# Shaping a minibinder for ribosomal protein uL18

The target is uL18, a protein of the large ribosomal subunit, from Silvanigrellales. The sequence used here may be a single domain of it.

Target sequence: MYRLINRKRIRQLRKMRFWRRRSSDLTKPRLCIFKSNRHIQAQVIDDVKGIVVACASSIEADMKSTGLRGKTMALKVGSLVAERAKNAGVSSVVFDRNGFTYHGRVQVLADSAREAGLQF

The starting design is a helical minibinder of 76 residues: HKSEEELRKEALAIYKKGIEEIKEAFEKGEASKEELEEKLLEANREVLKVMPPGYEGPDYINAQVKYVDLLKKLKQ

Computed backbone of the complex, before any changes:
Amino acid sequence: MYRLINRKRIRQLRKMRFWRRRSSDLTKPRLCIFKSNRHIQAQVIDDVKGIVVACASSIEADMKSTGLRGKTMALKVGSLVAERAKNAGVSSVVFDRNGFTYHGRVQVLADSAREAGLQF
Amino acid sequence: HKSEEELRKEALAIYKKGIEEIKEAFEKGEASKEELEEKLLEANREVLKVMPPGYEGPDYINAQVKYVDLLKKLKQ
Repeated sequence: MYRLINRKRIRQLRKMRFWRRRSSDLTKPRLCIFKSNRHIQAQVIDDVKGIVVACASSIEADMKSTGLRGKTMALKVGSLVAERAKNAGVSSVVFDRNGFTYHGRVQVLADSAREAGLQF
Repeated sequence: HKSEEELRKEALAIYKKGIEEIKEAFEKGEASKEELEEKLLEANREVLKVMPPGYEGPDYINAQVKYVDLLKKLKQ
């Protein structure tokens, strides 16, 4: 379906828009997400130091053992990455949707991370 | 000759090995925590040069979880 092709192009444009809009102020780490049909993951990236300071993913052994899927897994991933970020001394981030739309699992992950105390 | 994906696989293999070597040195007391932390941060910087932001490969993410855990232990 040609609308599926449009969705892939639109995601690439959204990814490019984030980086064009990201100011020279890189002092806030970014919470960057990725999702596929089976998995969801998040990384907290310090672009000044060039390192990842926290991450969480549905592919981790401890997360797989829960048997959780969909939005429930996204909730756990969001809570976990926020807990890990705070333990690493990061309380405030910029949310990088990585070109995905803000709904469904992405929104659940973000809401969960905020509820766990991560500001963005 | 080498594709971006082959370069990323090689970098990831080096990164994974580097994490294990730093962990072993920490357990043996062979270097200071500060020296090992510095090496660990540099290894992460090097792998991120070839991994795009939000790279989702399962081996990469598992390695990043291990890296973050080890970094936390070194800072204690």

The target's site centres on β-strands carrying F34, Q41, Q43, the largely hydrophobic stretch G50 to C55, and S57. Around them lie loop residues, including K49, I59 and E60, and helix residues, including K64, R84 and N87.

Every structure here is computed, and every binding outcome is inferred from those structures, with nothing measured. Each round applies swaps to the reference, the best binder so far. At first this is the starting design, which has no reliable placement on the target.

## Round 1: R45→Y/Y67→L

The binder is changed by R45→Y/Y67→L, and what follows is a predicted impairment of binding. Its helix 2 trades a positive charge for an aromatic ring, while helix 3 loses a ring. Neither design docks convincingly, so contacts cannot explain the result.

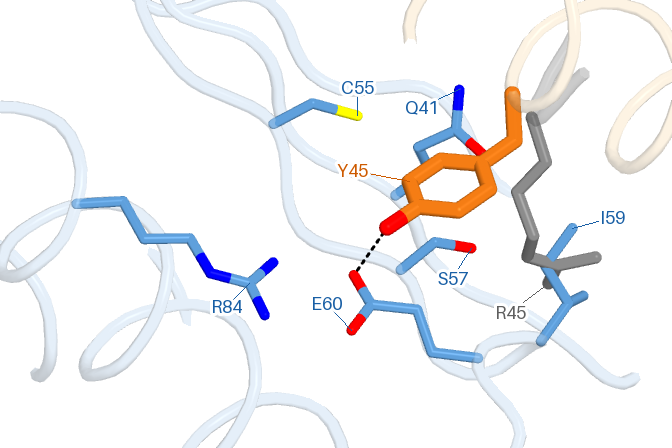
R45→Y near target Q41, I59 and E60, with the old binder laid onto the new pose, the old side chain gray, the new one orange and target residues blue. In every panel, a dashed line is a polar contact in that particular model; the discussion ignores those that don't recur across predictions.

## Round 2: I61→L/V68→I

Once I61→L/V68→I is in the sequence, affinity is expected to be lower. Both helix 3 swaps stay hydrophobic, one moving a branch and the other adding a carbon. The binder's position remains uncertain, and the pair is dropped.

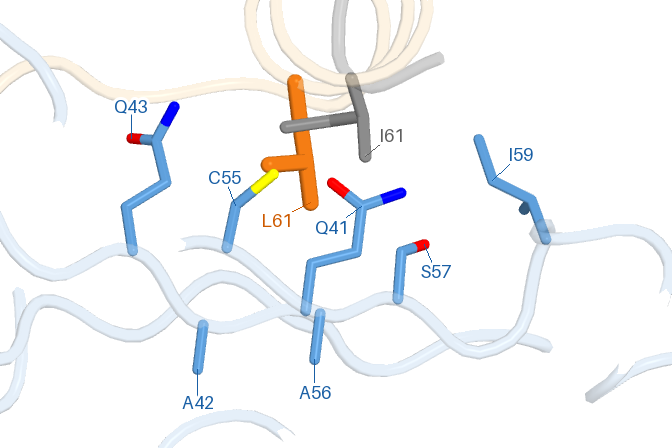
I61→L beside target Q41, Q43, C55 and I59.

## Round 3: E56→T/Y67→F

Compared with the reference, E56→T/Y67→F is predicted to reduce affinity. A binder loop loses a negative charge and helix 3 loses a hydroxyl, but there is no trustworthy interface to show which matters.

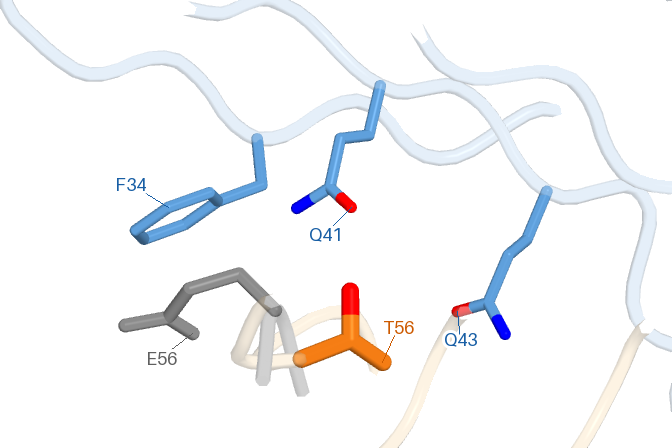
E56→T with target F34, Q41 and Q43.

## Round 4: Y55→K/E56→M

What Y55→K/E56→M produces in the model is weaker binding. Adding lysine and removing glutamate makes the binder's loop more positive. That might suit this basic target poorly, though no dependable pose supports the idea.

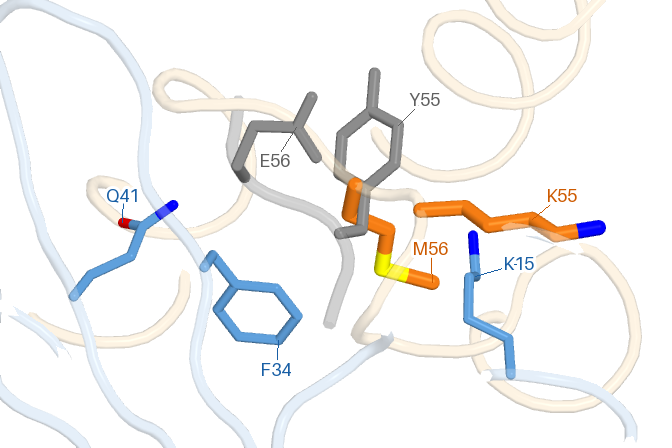
Y55→K/E56→M near target K15, F34 and Q41.

## Round 5: I61→V/V68→I

The predicted interaction between the target and the I61→V/V68→I variant suffers. In effect, one carbon moves two turns along the binder's helix 3, and docking stays unresolved. As in round 2, the effects of the two positions cannot be separated.

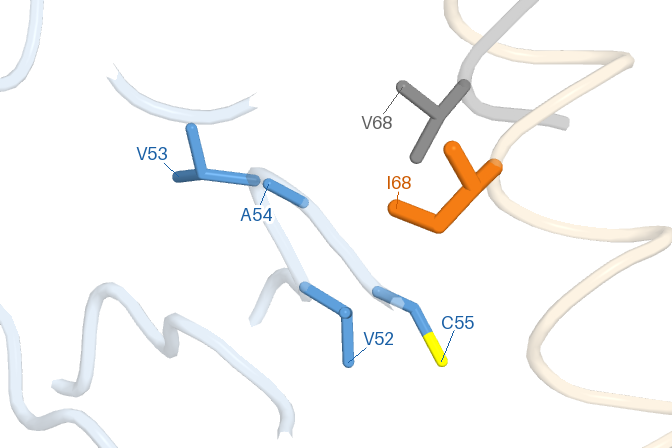
V68→I alongside target V52, V53, A54 and C55.

## Round 6: N62→E/V65→H

N62→E/V65→H seems to hurt predicted binding. The binder's helix 3 gains an acid and exchanges a small hydrophobic side chain for a polar ring. Without a settled pose, the cause stays open.

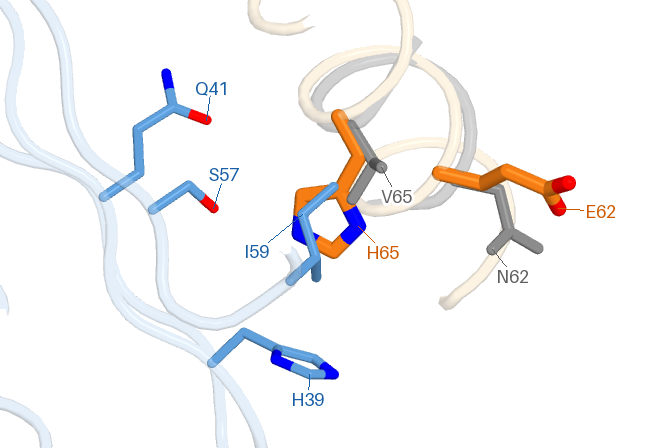
N62→E/V65→H near target H39, Q41, S57 and I59, with the old binder laid onto the new pose.

## Round 7: R45→Q/Y55→Q

The binder takes on R45→Q/Y55→Q, and modelled binding is impaired. Neutral amides replace a charge in helix 2 and an aromatic ring in the loop. No credible docking emerges, and the starting design remains the reference.

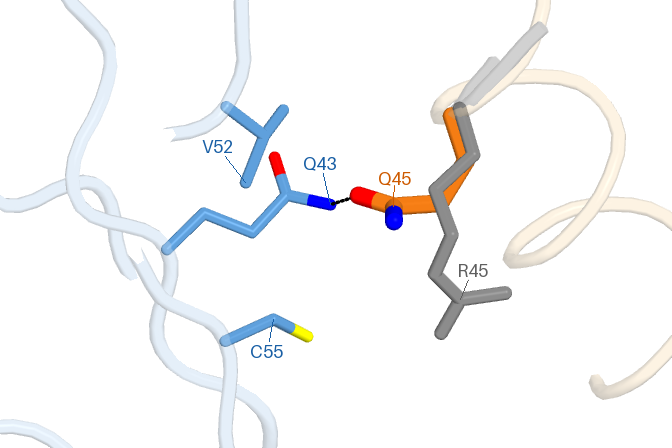
R45→Q near target Q43, V52 and C55, with the old binder laid onto the new pose.

## Round 8: Q64→M/Y67→M

With Q64→M/Y67→M in place, computed affinity is lower. Methionine is flexible and can adapt to many hydrophobic surfaces, yet two on helix 3 still leave the binder without a definite position.

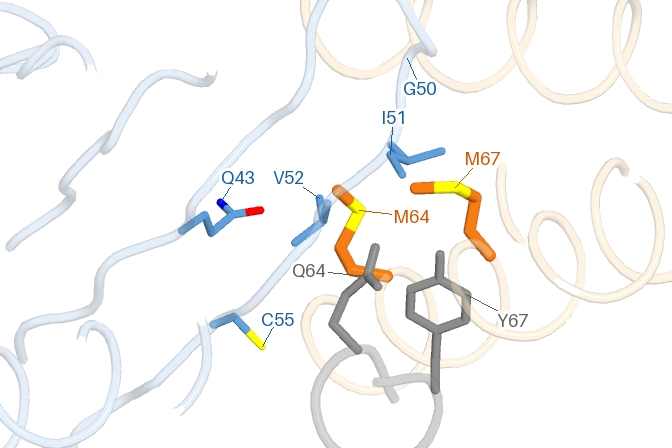
Q64→M/Y67→M with target Q43, I51, V52 and C55.

## Round 9: L41→I/K72→Q

Relative to the reference, L41→I/K72→Q is predicted to enhance affinity. The binder now has a pose that can be interpreted, although the swapped residues do little in it. I41, on helix 2, only grazes target I51, and Q72, on helix 3, makes no lasting contact.

Isoleucine's branching may adjust helix packing, or losing lysine may ease repulsion from a basic target, but the contacts establish neither. Both swaps are carried forward in the new reference.

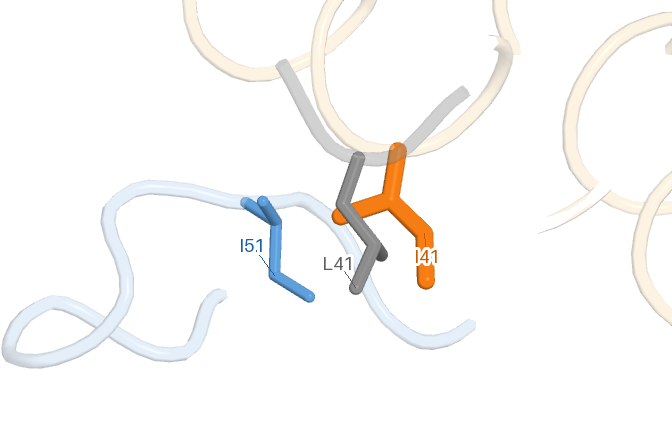
L41→I next to target I51.

## Round 10: N44→Q/Y67→F

N44→Q/Y67→F yields weaker predicted binding. In the reference, binder N44 and Y67 both hydrogen-bond to the backbone of target V52, while resting against target I51 and V52 respectively. The variant loses its reliable pose. Glutamine may place its amide too far out, and phenylalanine has no hydroxyl to offer the strand.

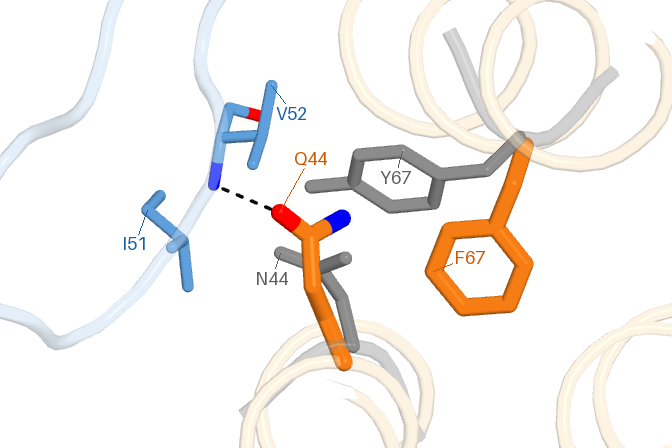
N44→Q/Y67→F beside target I51 and V52.

## Round 11: N44→H/L48→R

The modelled interaction of the N44→H/L48→R variant with the target suffers. Binder L48 normally covers target I51 and V52, one helical turn from the backbone bond made by binder N44. Arginine brings charge to that hydrophobic patch and histidine alters the hydrogen-bond geometry. Either could explain why docking becomes uncertain.

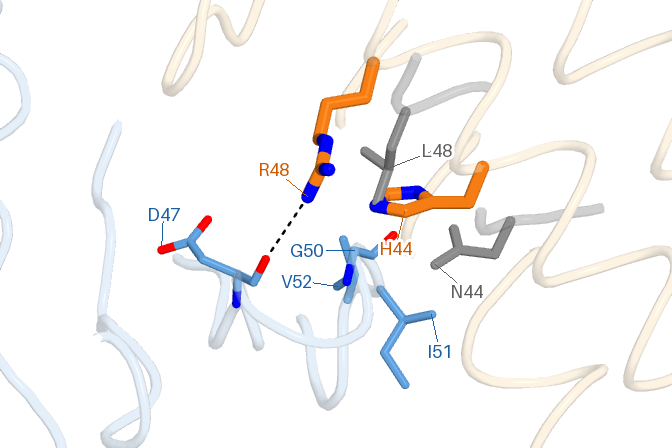
N44→H/L48→R with target D47, G50, I51 and V52.

## Round 12: V65→N/Y67→M

V65→N/Y67→M seems to hurt predicted binding badly. In the reference, binder V65 leans on target E60, and binder Y67 both touches and hydrogen-bonds to target V52. Methionine cannot reproduce tyrosine's bond, and asparagine is polar and a poor helix former. Together they may unseat helix 3, consistent with the variant's ill-defined pose.

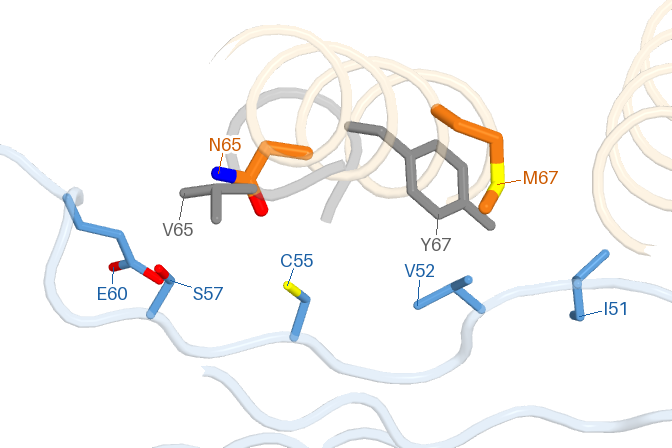
V65→N/Y67→M near target I51, V52, C55 and E60.

## Round 13: R45→E/I61→V

The binder is altered by R45→E/I61→V, and a large predicted impairment follows. Binder R45 had hydrogen-bonded to the backbone of target K49, while binder I61 lay against target Q41, Q43 and I59. Glutamate cannot donate a bond as arginine does, and valine fills less space. Both changes plausibly contribute to the loss of a clear placement.

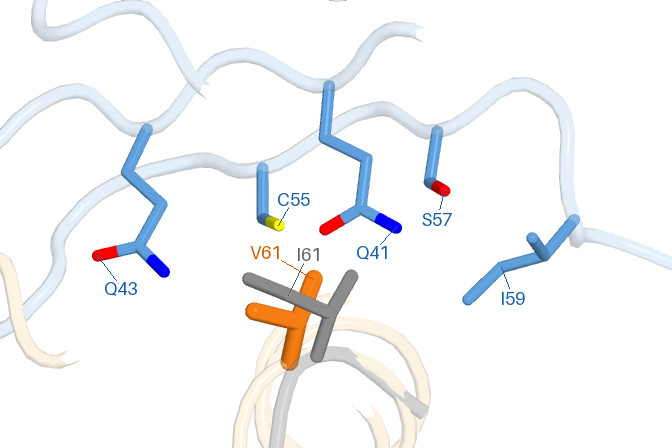
I61→V among target Q41, Q43, S57 and I59.

## Round 14: E56→L/Q64→L

Once E56→L/Q64→L is introduced, expected affinity falls. In the reference, binder E56 forms a salt bridge with target R11 and sits against target F34, whereas binder Q64 only brushes target Q43, V52 and C55. The variant has no firm pose. Losing the acid is a plausible cause, though that swap is not tested alone.

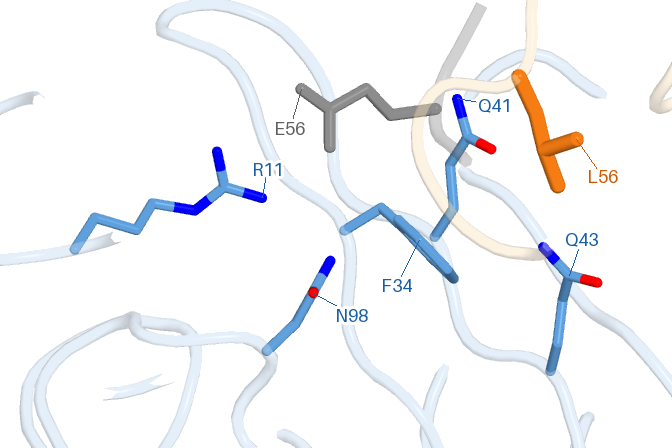
E56→L with target R11, F34, Q41 and Q43.

## Round 15: G54→Q/V65→R

Against the reference, G54→Q/V65→R is predicted to reduce affinity. Binder G54 skims target C32 and N98, and a side chain there may crowd or reshape the loop. Arginine in place of binder V65 could in principle pair with neighbouring target E60, but the variant docks too uncertainly to show such a bridge.

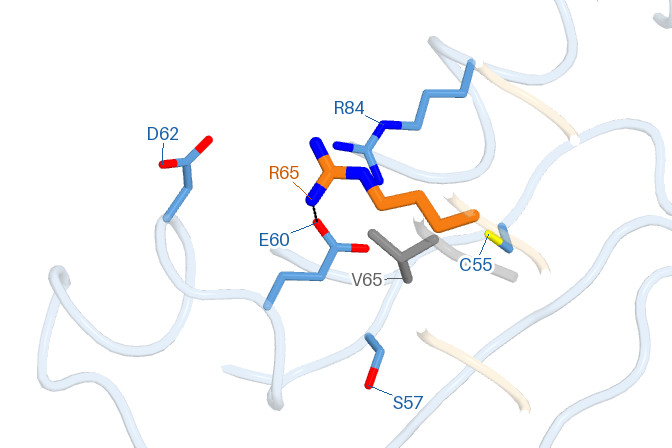
V65→R near target E60, D62 and R84.

## Round 16: R45→Q/L48→W

What R45→Q/L48→W produces is much weaker computed binding. Glutamine may fall short of the target K49 backbone that binder R45 reaches, and tryptophan may be too bulky where binder L48 fits against target I51 and V52. No dependable pose survives.

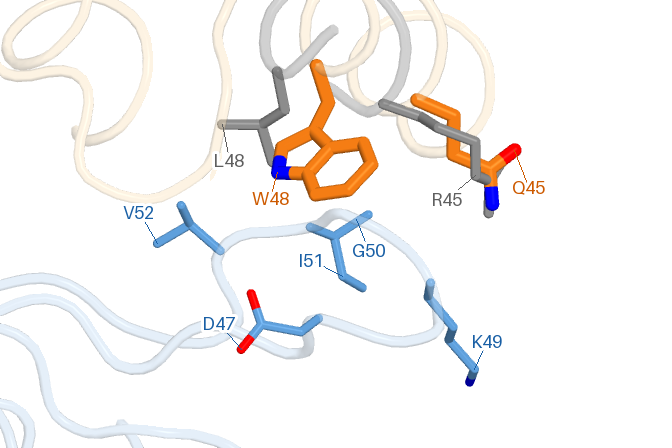
R45→Q/L48→W beside target D47, K49, I51 and V52.

## Round 17: R45→D/I61→S

The predicted interaction between the target and the R45→D/I61→S variant suffers severely, and its docking becomes unclear. The likely chemistry echoes round 13. Aspartate cannot donate a hydrogen bond to the backbone of target K49, and serine removes most of the hydrophobic bulk that met target Q41, Q43 and I59. The round 9 design remains the reference.

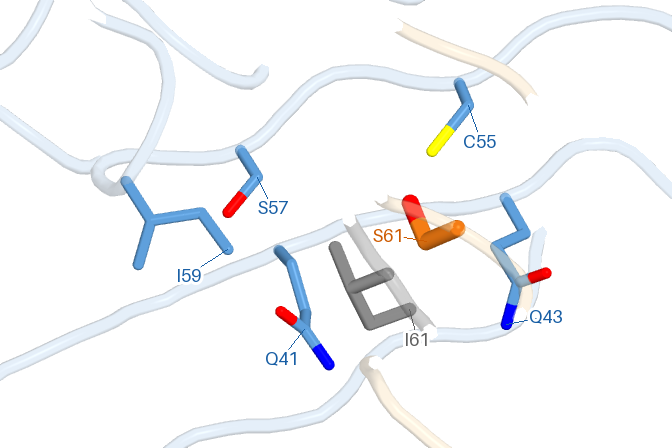
I61→S near target Q41, Q43 and I59, with the variant laid onto the earlier design's pose.

## Round 18: P58→E/V68→I

P58→E/V68→I seems to help predicted binding greatly. Where binder P58 scarcely reached target I59, E58 rests against it and forms a salt bridge with target K64. Binder I68 keeps valine's contact with target A54 and extends to V53.

Elsewhere, binder I41 settles onto target I51, binder P53 meets target F34, and the backbone of binder G54 hydrogen-bonds to target Q41. In exchange, binder E56 leaves target F34, and binder Y60 loses its hydrogen bond to target Q43.

Charge pairing and fuller packing may both help. V68→I also appears in the unsuccessful rounds 2 and 5, but with other partners and another reference, so neither swap earns sole credit. Both are kept.

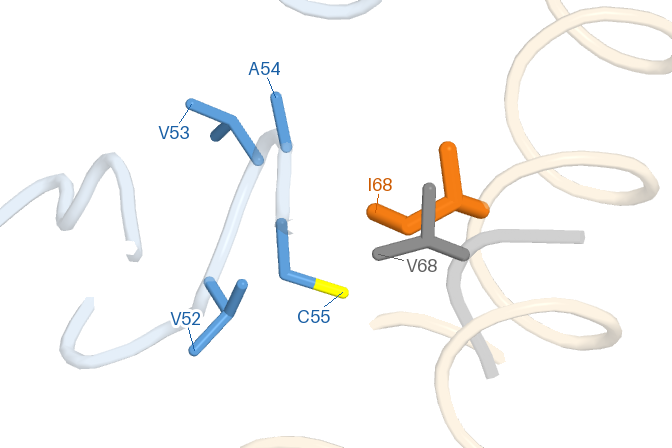
V68→I against target V52, V53, A54 and C55.

## The resulting design

The best design carries L41→I/P58→E/V68→I/K72→Q. It is predicted to bind far better than the start, with a confidently modelled interface.

Final sequence: HKSEEELRKEALAIYKKGIEEIKEAFEKGEASKEELEEKLIEANREVLKVMPPGYEGEDYINAQVKYIDLLQKLKQ

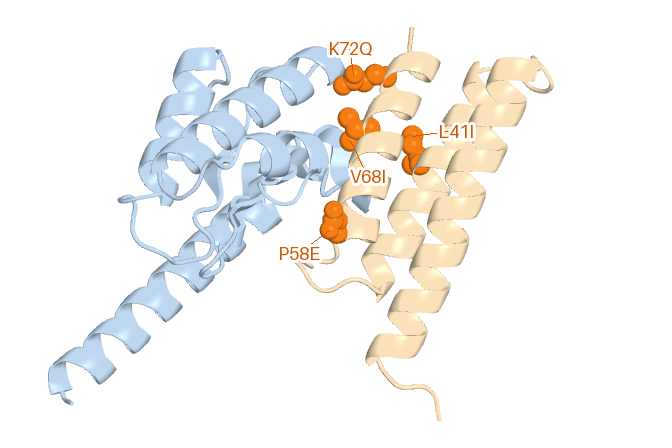
The final complex, with the target pale blue, the binder pale orange and the side chains that differ from the start as orange spheres.

## What this target wants

The predictions favor hydrophobic cover for the target strand from I51 to A54, combined with hydrogen bonds to its backbone. Binder I41, L48 and I68 provide the aliphatic cover, while the short amide of N44 and the tyrosine at 67 bond to target V52. A long donor, binder R45, reaches the backbone of target K49.

Around target I59 and E60, they favor branched hydrophobic residues at binder 61 and 65, plus an acid at 58 to pair with target K64. In the binder's loop, P53 and G54 fit against target F34 and Q41, and E56 ends up hydrogen-bonded to target S36 and lying on H39 and I59. Binder Q72, a neutral amide, now bonds to the backbone of target R84 and touches N87.

The predictions disfavor acids at binder 45, charge or great bulk at 48, smaller side chains at 61, polar ones at 65, and replacing N44, E56 or Y67. Because every swap is tested with a partner, each of these single-position preferences remains an inference.